The target was a bacterial DUF4867 domain-containing protein.

Target sequence: MKSVFDKEFAVYGKVIEGYDFAPLLRLVRETSEKPADHTIYVPSDPTIEALPVSQQVAERVFGGMPVQVGYCNGHNQQLNCLEYHRNSELNIPDDDMVFLVASLQKVQDGRLDTSEVEAFSAPAGTAVLLYETTLHYAPVTMPGKEGFRVAVVLPRGTNTDMPAIQPETLEDRFLRARNKWLIAHPDSNEAKDGAFVGLSGENITIK

Starting minibinder: MKVRLKIIFEGSYKFNKKALKAYEEIKEFFKKNPGDPKALREFAEKLAKEAGLSIDLEEFVKPLDDDGNIEFVVRIRRKS

Folding the sequences together gives this model.
């Protein structure tokens, strides 16, 4: 399996260095659950957001954009969906994890075959910035590990209520929350819940 | 005493339209009533009943100082 340190990852994002994330990861570890058989998502945790390193990230990594710091924790072995935002996303894992990613540029008429999806490992403590054009979704459990805790930094308001629009463009049909566009695999629960079905091929499973 | 709000989405239902609307309504209520966890619990329970969502509320006291700061935790999951 390729890693986020390999040259092939450069189109999807980059590793961020120069920040002391240890206090942030310790706080996530001490104050959050890690479900054994599903995921949870907390968009904004005010206690984590108050940390000096969280403020440094807002100022230096996001250029002074108001941000939220939360986490996605648990266990997941499947692709299910791919999503993107109109901004880069910072992920800081407390566990070894796998990113399943693809390039937005390869989506044609809202469709993408899952053969275009690539897997990249990231060791615990490796802060990874995913670019706007990087399709991604839930973290994937590293083979041989019990699961993950992953801190997530996004512009404030991401993954909140839908804007009050009627879809007019194809891309509007992918919009599932504020600043969140998503295309689903037909076998996913998200597809059953009405998400745009744009993925074809295998619902990739990593064991 | 300070009260902080944390909202947790469960599983694949985290982006259900009703769950997202509940998330925003709970946040707005908290902004207007920041020191009243009982009122927030009552509001969230009423909202869950009306929306057909199961909303679990957890009160978490965080002893970061001698003031007994409280983190109010709201868990949003699909009603089974």
């Amino acid at each position: 399996m390729k890693s986020v340190f390999d040259k092939e990852f450069a189109v999807y994002g980059k590793v961020i260095e120069g920040y002391d994330f240890a206090p942030l990861l310790r706080l996530v570890r001490e104050t959050s659950e890690k479900p054994a058989d599903h995921t949870i998502y907390v968009p904004s945790d005010p206690t984590i957001e108050a940390l000096p390193v969280s403020q440094q990230v807002a100022e230096r990594v996001f250029g002074g954009m108001p941000v939220q710091v939360g986490y996605c924790n648990g266990h997941n072995q499947q692709l299910n969906c791919l999503e993107y935002h109109r901004n880069s996303e910072l992920n800081i894992p407390d566990d070894d994890m796998v990113f399943l990613v693809a390039s937005l540029q390869k989506v044609q008429d809202g469709r993408l075959d899952t053969s275009e999806v690539e897997a990249f490992s990231a060791p615990a403590g490796t802060a990874v910035l995913l670019y706007e054009t990087t399709l991604h979704y839930a973290p994937v459990t590293m083979p041989g590990k019990e699961g993950f805790r992953v801190a997530v930094v996004l512009p404030r308001g991401t993954n909140t209520d839908m804007p009050a629009i009627q879809p007019e463009t194809l891309e509007d049909r992918f919009l599932r929350a504020r600043n969140k566009w998503l295309i689903a695999h037909p076998d996913s629960n998200e597809a059953k819940d009405g998400a745009f079905v744009g993925l074809s091929g295998e619902n990739i499973t990593i064991k | 005493m300070k009260v902080r709000l944390k909202i947790i989405f469960e599983g694949s239902y985290k982006f259900n339209k009703k769950a997202l609307k509940a998330y925003e309504e709970i946040k707005e209520f908290f902004k207007k009533n920041p020191g009243d966890p009982k009122a927030l619990r009552e509001f969230a329970e009423k909202l869950a009943k009306e929306a057909g969502l199961s909303i679990d509320l957890e009160e978490f006291v965080k002893p970061l100082d001698d003031d007994g700061n409280i983190e109010f935790v709201v868990r949003i999951r699909r009603k089974s």

Every structure and effect reported here was predicted by computer, not measured.

## Mutant 1

The binder swap p.Glu10Ala was computed to be strongly unfavorable. Glu10, on the first strand, had hydrogen-bonded to target His38 despite lying near the like-charged target Glu33. Alanine could not make that bond, a plausible cost, but the mutant could not be placed reliably on the target. The starting design remained the incumbent.

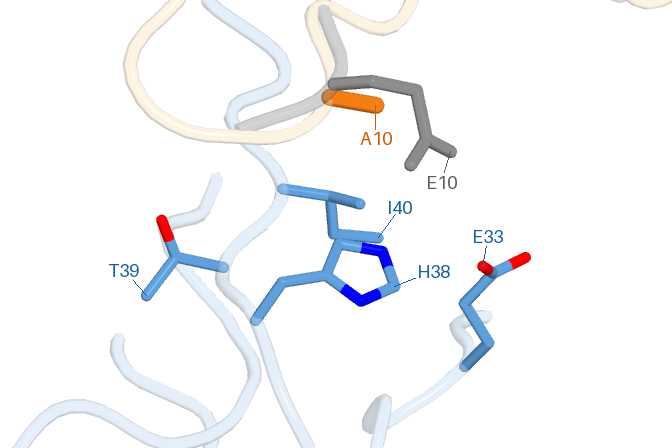
The p.Glu10Ala swap, with the old side chain gray, the new one orange, and target Glu33, His38, Thr39 and Ile40 blue. These views use one predicted model apiece and draw its polar contacts as dashes; the discussion ignores those that don't recur across predictions.

## Mutant 2

Together, p.Leu20Ile and p.Glu24Thr were computed to be favorable, making this mutant the incumbent. In the binder's first helix, Ile20 rested against target Thr160 and Ala177, as leucine had. Thr24 replaced a negative charge beside target Asp161 with a hydrogen bond to that residue's backbone. Relieved repulsion may have helped, although neither swap was tested alone.

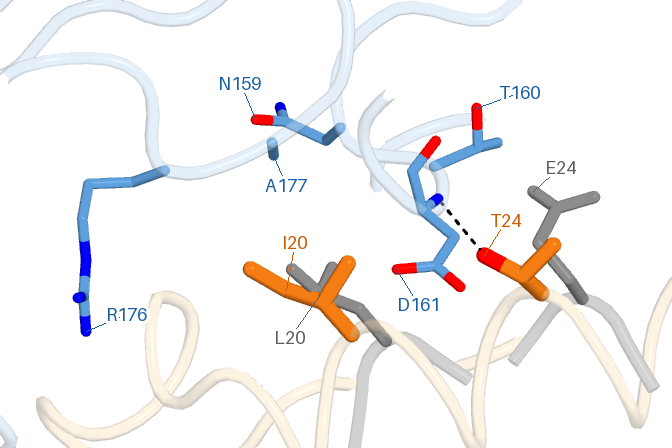
The swaps p.Leu20Ile and p.Glu24Thr with target Thr160, Asp161 and Ala177.

## Mutant 3

Pairing p.Ile7Leu with p.Lys27Glu was computed to be unfavorable. Before and after, strand position 7 only grazed target Tyr41 to Pro43, and helix position 27 only grazed target Thr160. Binder Tyr23 lost contact with target Asn159 while binder Phe15 reached target Glu190, leaving no clear explanation.

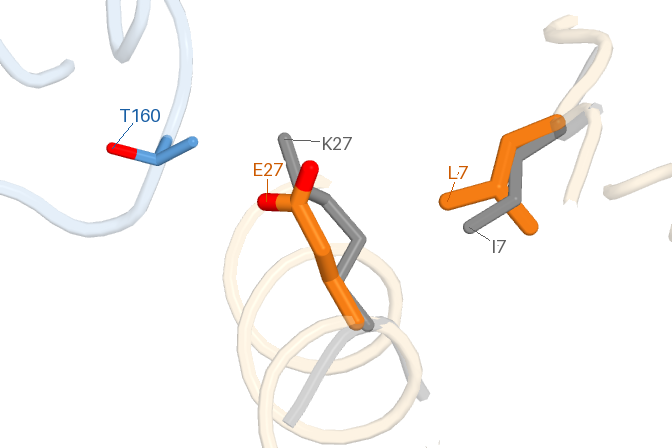
The swaps p.Ile7Leu and p.Lys27Glu with target Thr160.

## Mutant 4

The reversion p.Ile20Leu, combined with p.Tyr23Leu, was computed to be highly unfavorable. No dependable arrangement of the complex emerged. Leu20 had been tolerated in the starting helix, so suspicion fell on position 23, where leucine probably could not span target Pro43, Asn159 and Thr160 as tyrosine had.

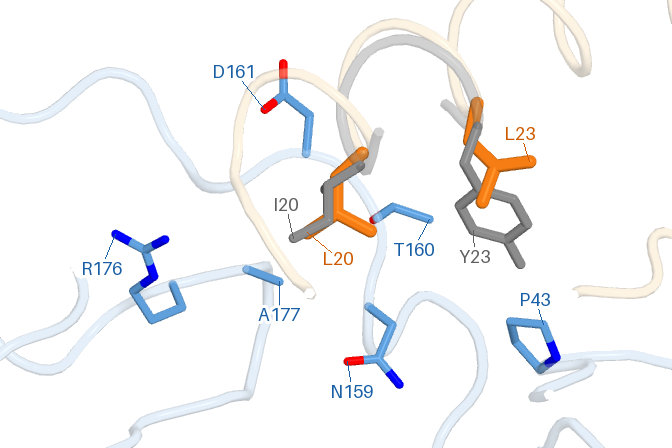
The swaps p.Ile20Leu and p.Tyr23Leu, overlaid on the incumbent's pose, with target Pro43, Asn159, Thr160 and Ala177.

## Mutant 5

For p.Phe15Leu with p.Glu71Asn, the computed effect was strongly unfavorable. Loop residue Phe15 had lain against target Tyr137, Lys180 and Leu182, its backbone bonded to target Arg176. The binder shifted, and neither new residue kept a stable contact. Losing the ring may have outweighed any relief from removing the third strand's negative charge near target Asp45.

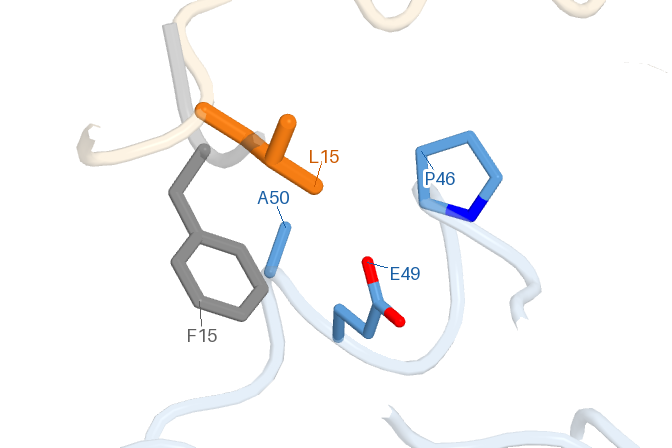
The p.Phe15Leu swap, with the old binder overlaid on the new pose, and target Pro46, Glu49 and Ala50.

## Mutant 6

The strand swaps p.Arg4Val and p.Arg75Thr were computed to be unfavorable. Val4 still touched target Pro46 but lost the hydrogen bond to target Thr47, while the short, neutral Thr75 gave up the salt bridge to target Glu33. Either loss could have mattered.

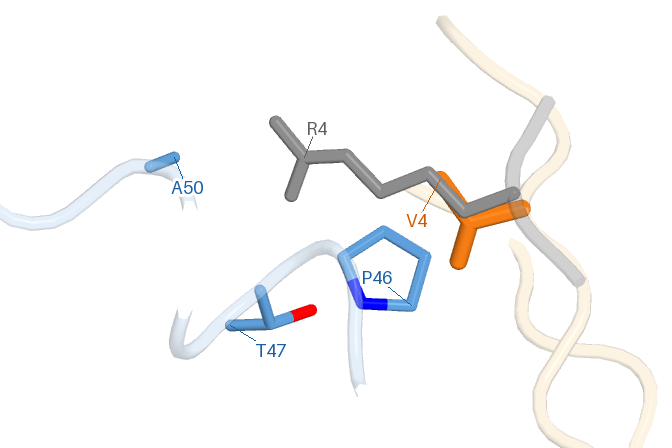
The p.Arg4Val swap with target Pro46, Thr47 and Ala50.

## Mutant 7

A mutant carrying p.Arg4Tyr and p.Lys17Arg was computed to be favorable and became the incumbent. Tyr4 lay against target Pro46, a natural partner for an aromatic ring, and its lost bond to target Thr47 appeared dispensable. Helix position 17 moved from the like-charged target Arg176 to target Met162. Binder Lys62 also reached target Thr47, while binder Ser12 lost its bond to target Asn189. The credit could not be divided between the swaps.

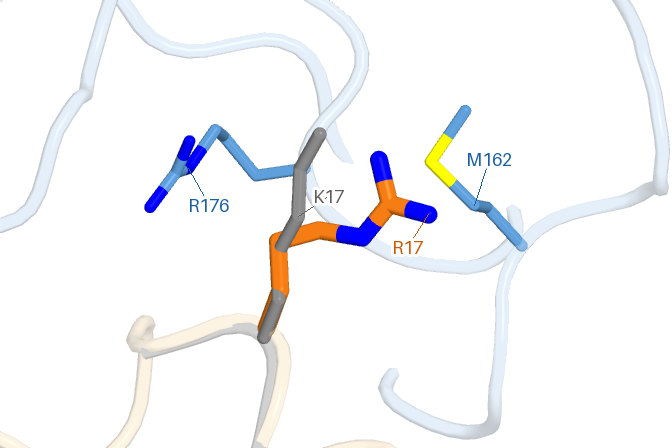
The p.Lys17Arg swap with target Met162 and Arg176.

## Mutant 8

The combination of p.Ser12Asn and p.Lys21Arg was computed to be roughly neutral, so the incumbent stood. Loop position 12 traded contact with target Glu190 for a backbone hydrogen bond to target Thr39. In the helix, Arg21 kept the salt bridge to target Asp161 but not lysine's close packing there. A gain and a loss may have cancelled.

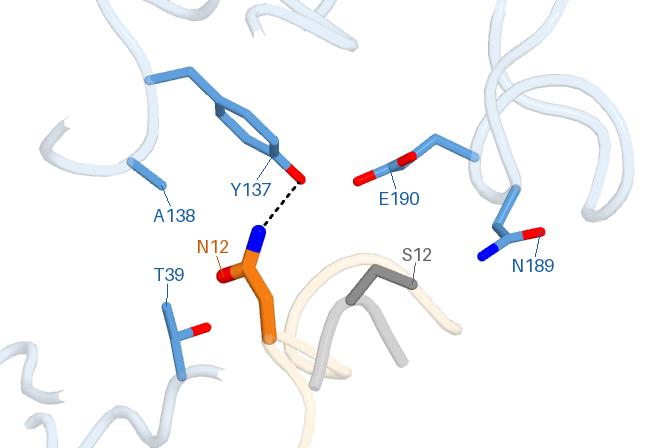
The p.Ser12Asn swap with target Thr39, Tyr137, Asn189 and Glu190.

## Mutant 9

Introducing p.Ser12Asp and p.Phe15His made little computed difference, and neither was kept. Asp12 hydrogen-bonded to target Asn189. His15 gave up phenylalanine's packing but bonded to target Tyr137, touched target Glu190 and retained the backbone bond to target Arg176. New polar contacts apparently compensated for the lost ones.

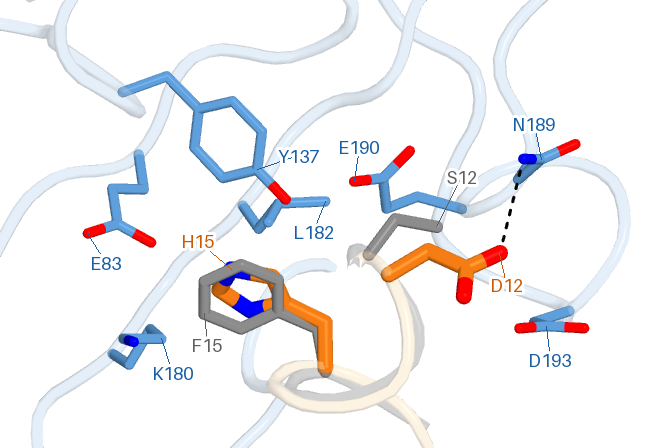
The swaps p.Ser12Asp and p.Phe15His with target Tyr137, Lys180, Asn189 and Glu190.

## Mutant 10

With p.Ile7Val and p.Glu10Leu, the result was computed to be unfavorable. Position 7 stayed peripheral. Leu10 preserved contact with target Ile40 but could not hydrogen-bond to target His38, suggesting that hydrophobic bulk was no substitute for a polar tip. Binder Lys62 also left target Thr47.

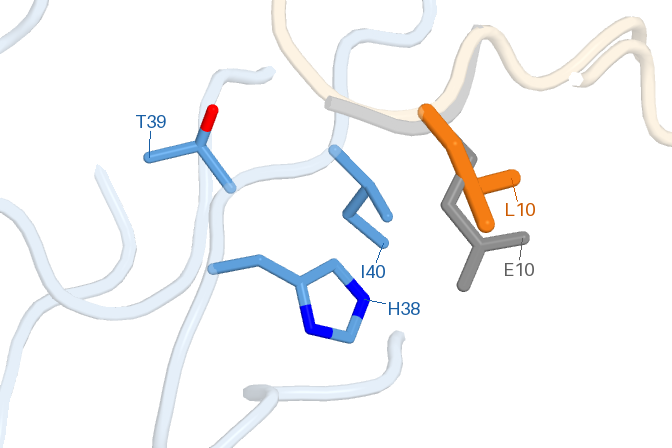
The p.Glu10Leu swap with target His38, Thr39 and Ile40.

## Mutant 11

The swaps p.Ile20Arg and p.Leu64His were computed to be very unfavorable. Arg20 bonded to the backbone of target Asn159, but left target Thr160 and brought positive charge near target Lys180. In a binder loop, His64 lost leucine's contact with target Leu27. Both sites plausibly preferred nonpolar side chains.

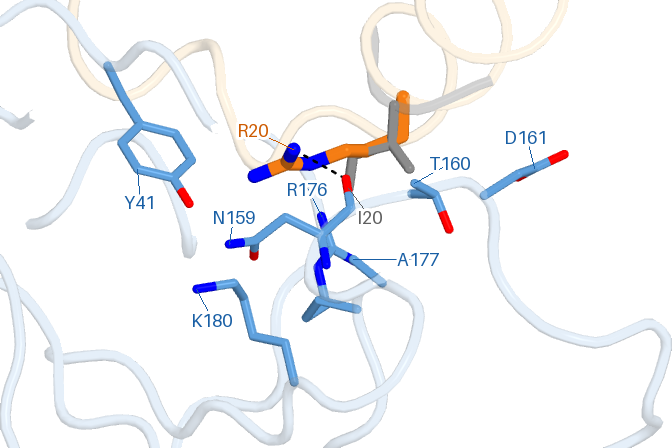
The p.Ile20Arg swap with target Asn159, Thr160, Ala177 and Lys180.

## Mutant 12

On its own, p.Arg17Glu was computed to be strongly unfavorable. Arginine had leaned on target Met162, whereas glutamate found no lasting partner, even with the positive target Arg176 in the vicinity. Reach and packing seemed to matter more here than simple charge matching.

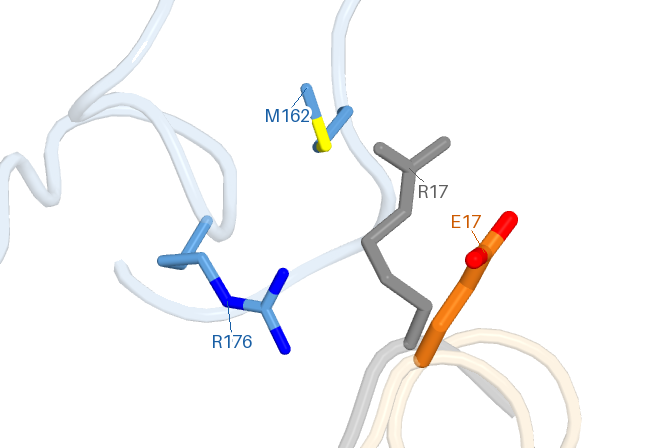
The p.Arg17Glu swap with target Met162 and Arg176.

## Mutant 13

Combining p.Arg17Phe with p.Tyr23Phe was computed to be highly unfavorable. Phe17 lost target Met162 and merely brushed target Arg176 and Asp193. Phe23, lacking tyrosine's hydroxyl, held target Thr160 but not Pro43 or Asn159. Both swaps thinned the helix's contacts, so either might have been responsible.

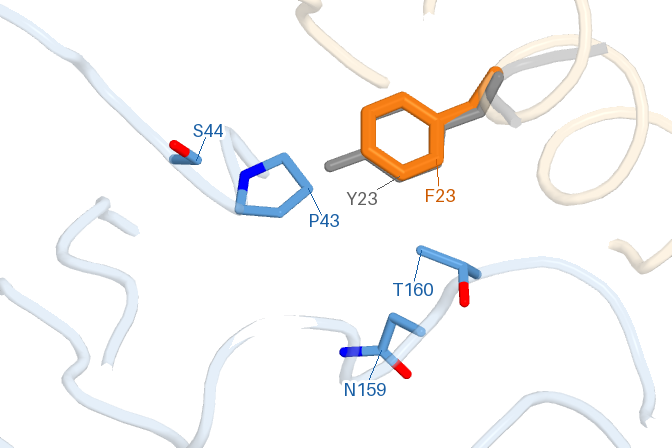
The p.Tyr23Phe swap with target Pro43, Asn159 and Thr160.

## Mutant 14

When p.Glu10Ala was paired with p.Lys62Phe, the effect was computed to be unfavorable. Ala10 lost the bond to target His38, and loop residue Phe62 lost contact with target Thr47. Binder Tyr13 settled against target Cys72, Tyr137 and Ala138, but binder Lys14 and Phe15 shed contacts. The result again hinted at the value of Glu10.

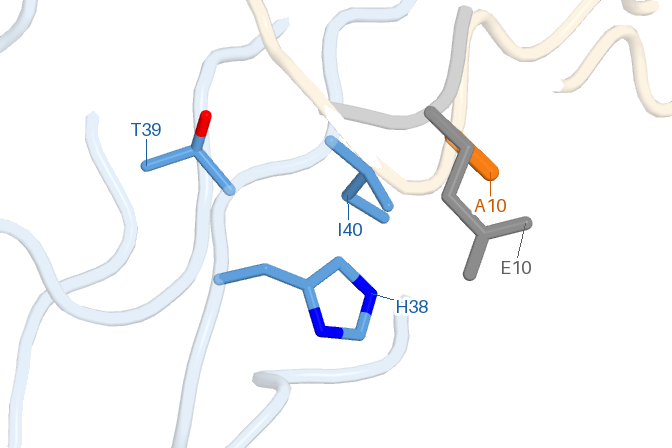
The p.Glu10Ala swap with target His38, Thr39 and Ile40.

## Mutant 15

Taken alone, p.Ser12Asn was computed to be favorable and was carried into the incumbent. Asn12 made a backbone-to-backbone hydrogen bond with target Thr39 and also bonded to target Tyr137, probably bracing the loop. The backbone of binder Lys14 bonded to target Lys180, and binder Phe15 moved from target Tyr137 and Lys180 to target Asn189 and Asp193. Mutant 8 differed only by p.Lys21Arg, implying that this seemingly conservative swap had masked the benefit.

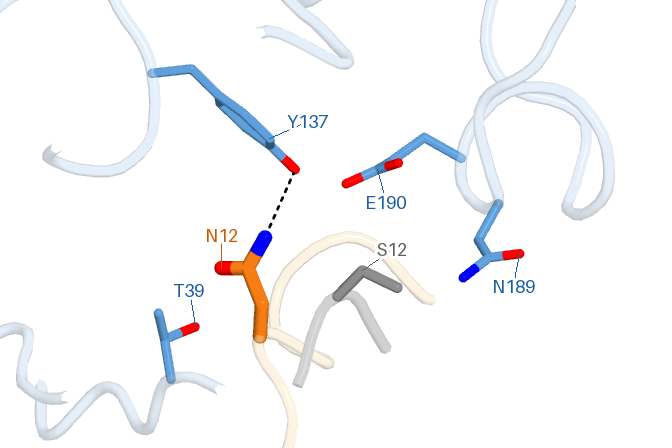
The p.Ser12Asn swap with target Thr39, Tyr137, Asn189 and Glu190.

## Mutant 16

The loop swaps p.Lys14Pro and p.Phe15His were computed to be unfavorable. Pro14 preserved the contacts with target Tyr41 and Lys180, while His15 left target Asn189 and gained a bond to target Asp193. Binder Asn12 lost its bond to target Tyr137, perhaps through altered loop geometry, but the contacts gave no decisive explanation.

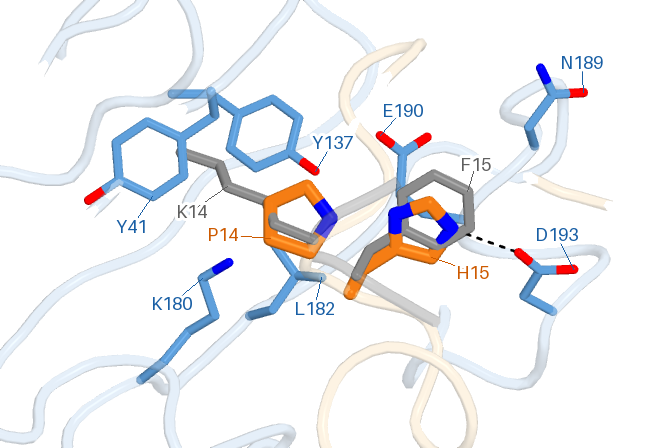
The swaps p.Lys14Pro and p.Phe15His with target Tyr41, Tyr137, Lys180 and Asp193.

## Mutant 17

Jointly, p.Phe15Met and p.Tyr23Phe were computed to be strongly unfavorable. Flexible Met15 only skimmed the target, and Phe23 again lost target Pro43. Binder Asn12 and Lys14 lost their hydrogen bonds to the target, suggesting that the loop had come unseated.

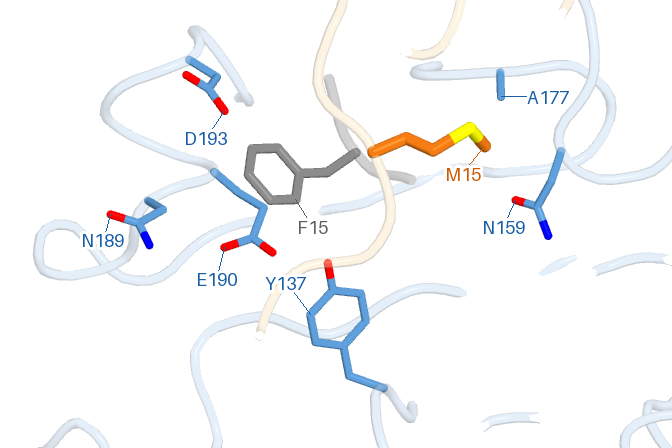
The p.Phe15Met swap with target Tyr137, Asn189, Glu190 and Asp193.

## The resulting design

Mutant 15 was the best overall, carrying p.Arg4Tyr, p.Ser12Asn, p.Lys17Arg, p.Leu20Ile and p.Glu24Thr. It was computed to be far more favorable than the start, with a confidently predicted interface.

Final sequence: MKVYLKIIFEGNYKFNRKAIKAYTEIKEFFKKNPGDPKALREFAEKLAKEAGLSIDLEEFVKPLDDDGNIEFVVRIRRKS

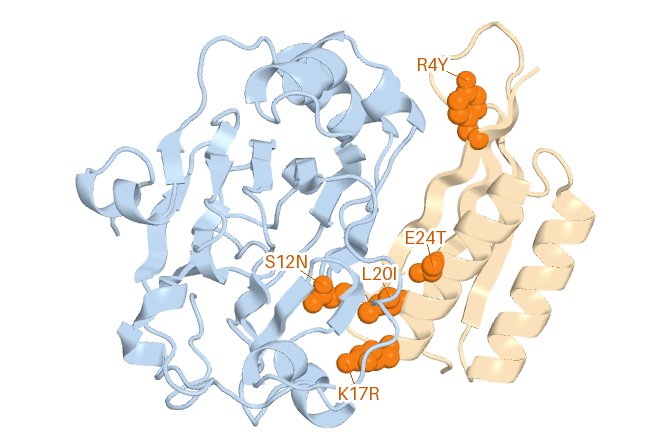
The final complex, with the target pale blue, the binder pale orange and side chains differing from the start as orange spheres.

The predictions favored a binder that paired its backbone with target Thr39 and Tyr41 through Phe9, Gly11 and Asn12. Around that pairing, they favored a hydrogen-bonding glutamate at position 10 for target His38, asparagine at 12 for target Tyr137, and an aromatic ring at 15.

On the binder's helix, they preferred a long, basic side chain at 17, which finally met target Leu175 and Arg176, and a nonpolar one at 20 against target Thr160 and Ala177. Tyr23 spanned target Pro43, Asn159 and Thr160, while Lys21 and neutral Thr24 complemented target Asp161. The best design also kept Tyr4 on target Pro46, Leu64 on target Leu27, and salt bridges from Lys6 and Arg75 to target Asp45 and Glu33, respectively.

The predictions argued against nonpolar residues at binder position 10, glutamate at 17 and arginine at 21. With less certainty, because these swaps were never isolated, they also disfavored leucine or methionine at 15, arginine at 20 and replacing Tyr23.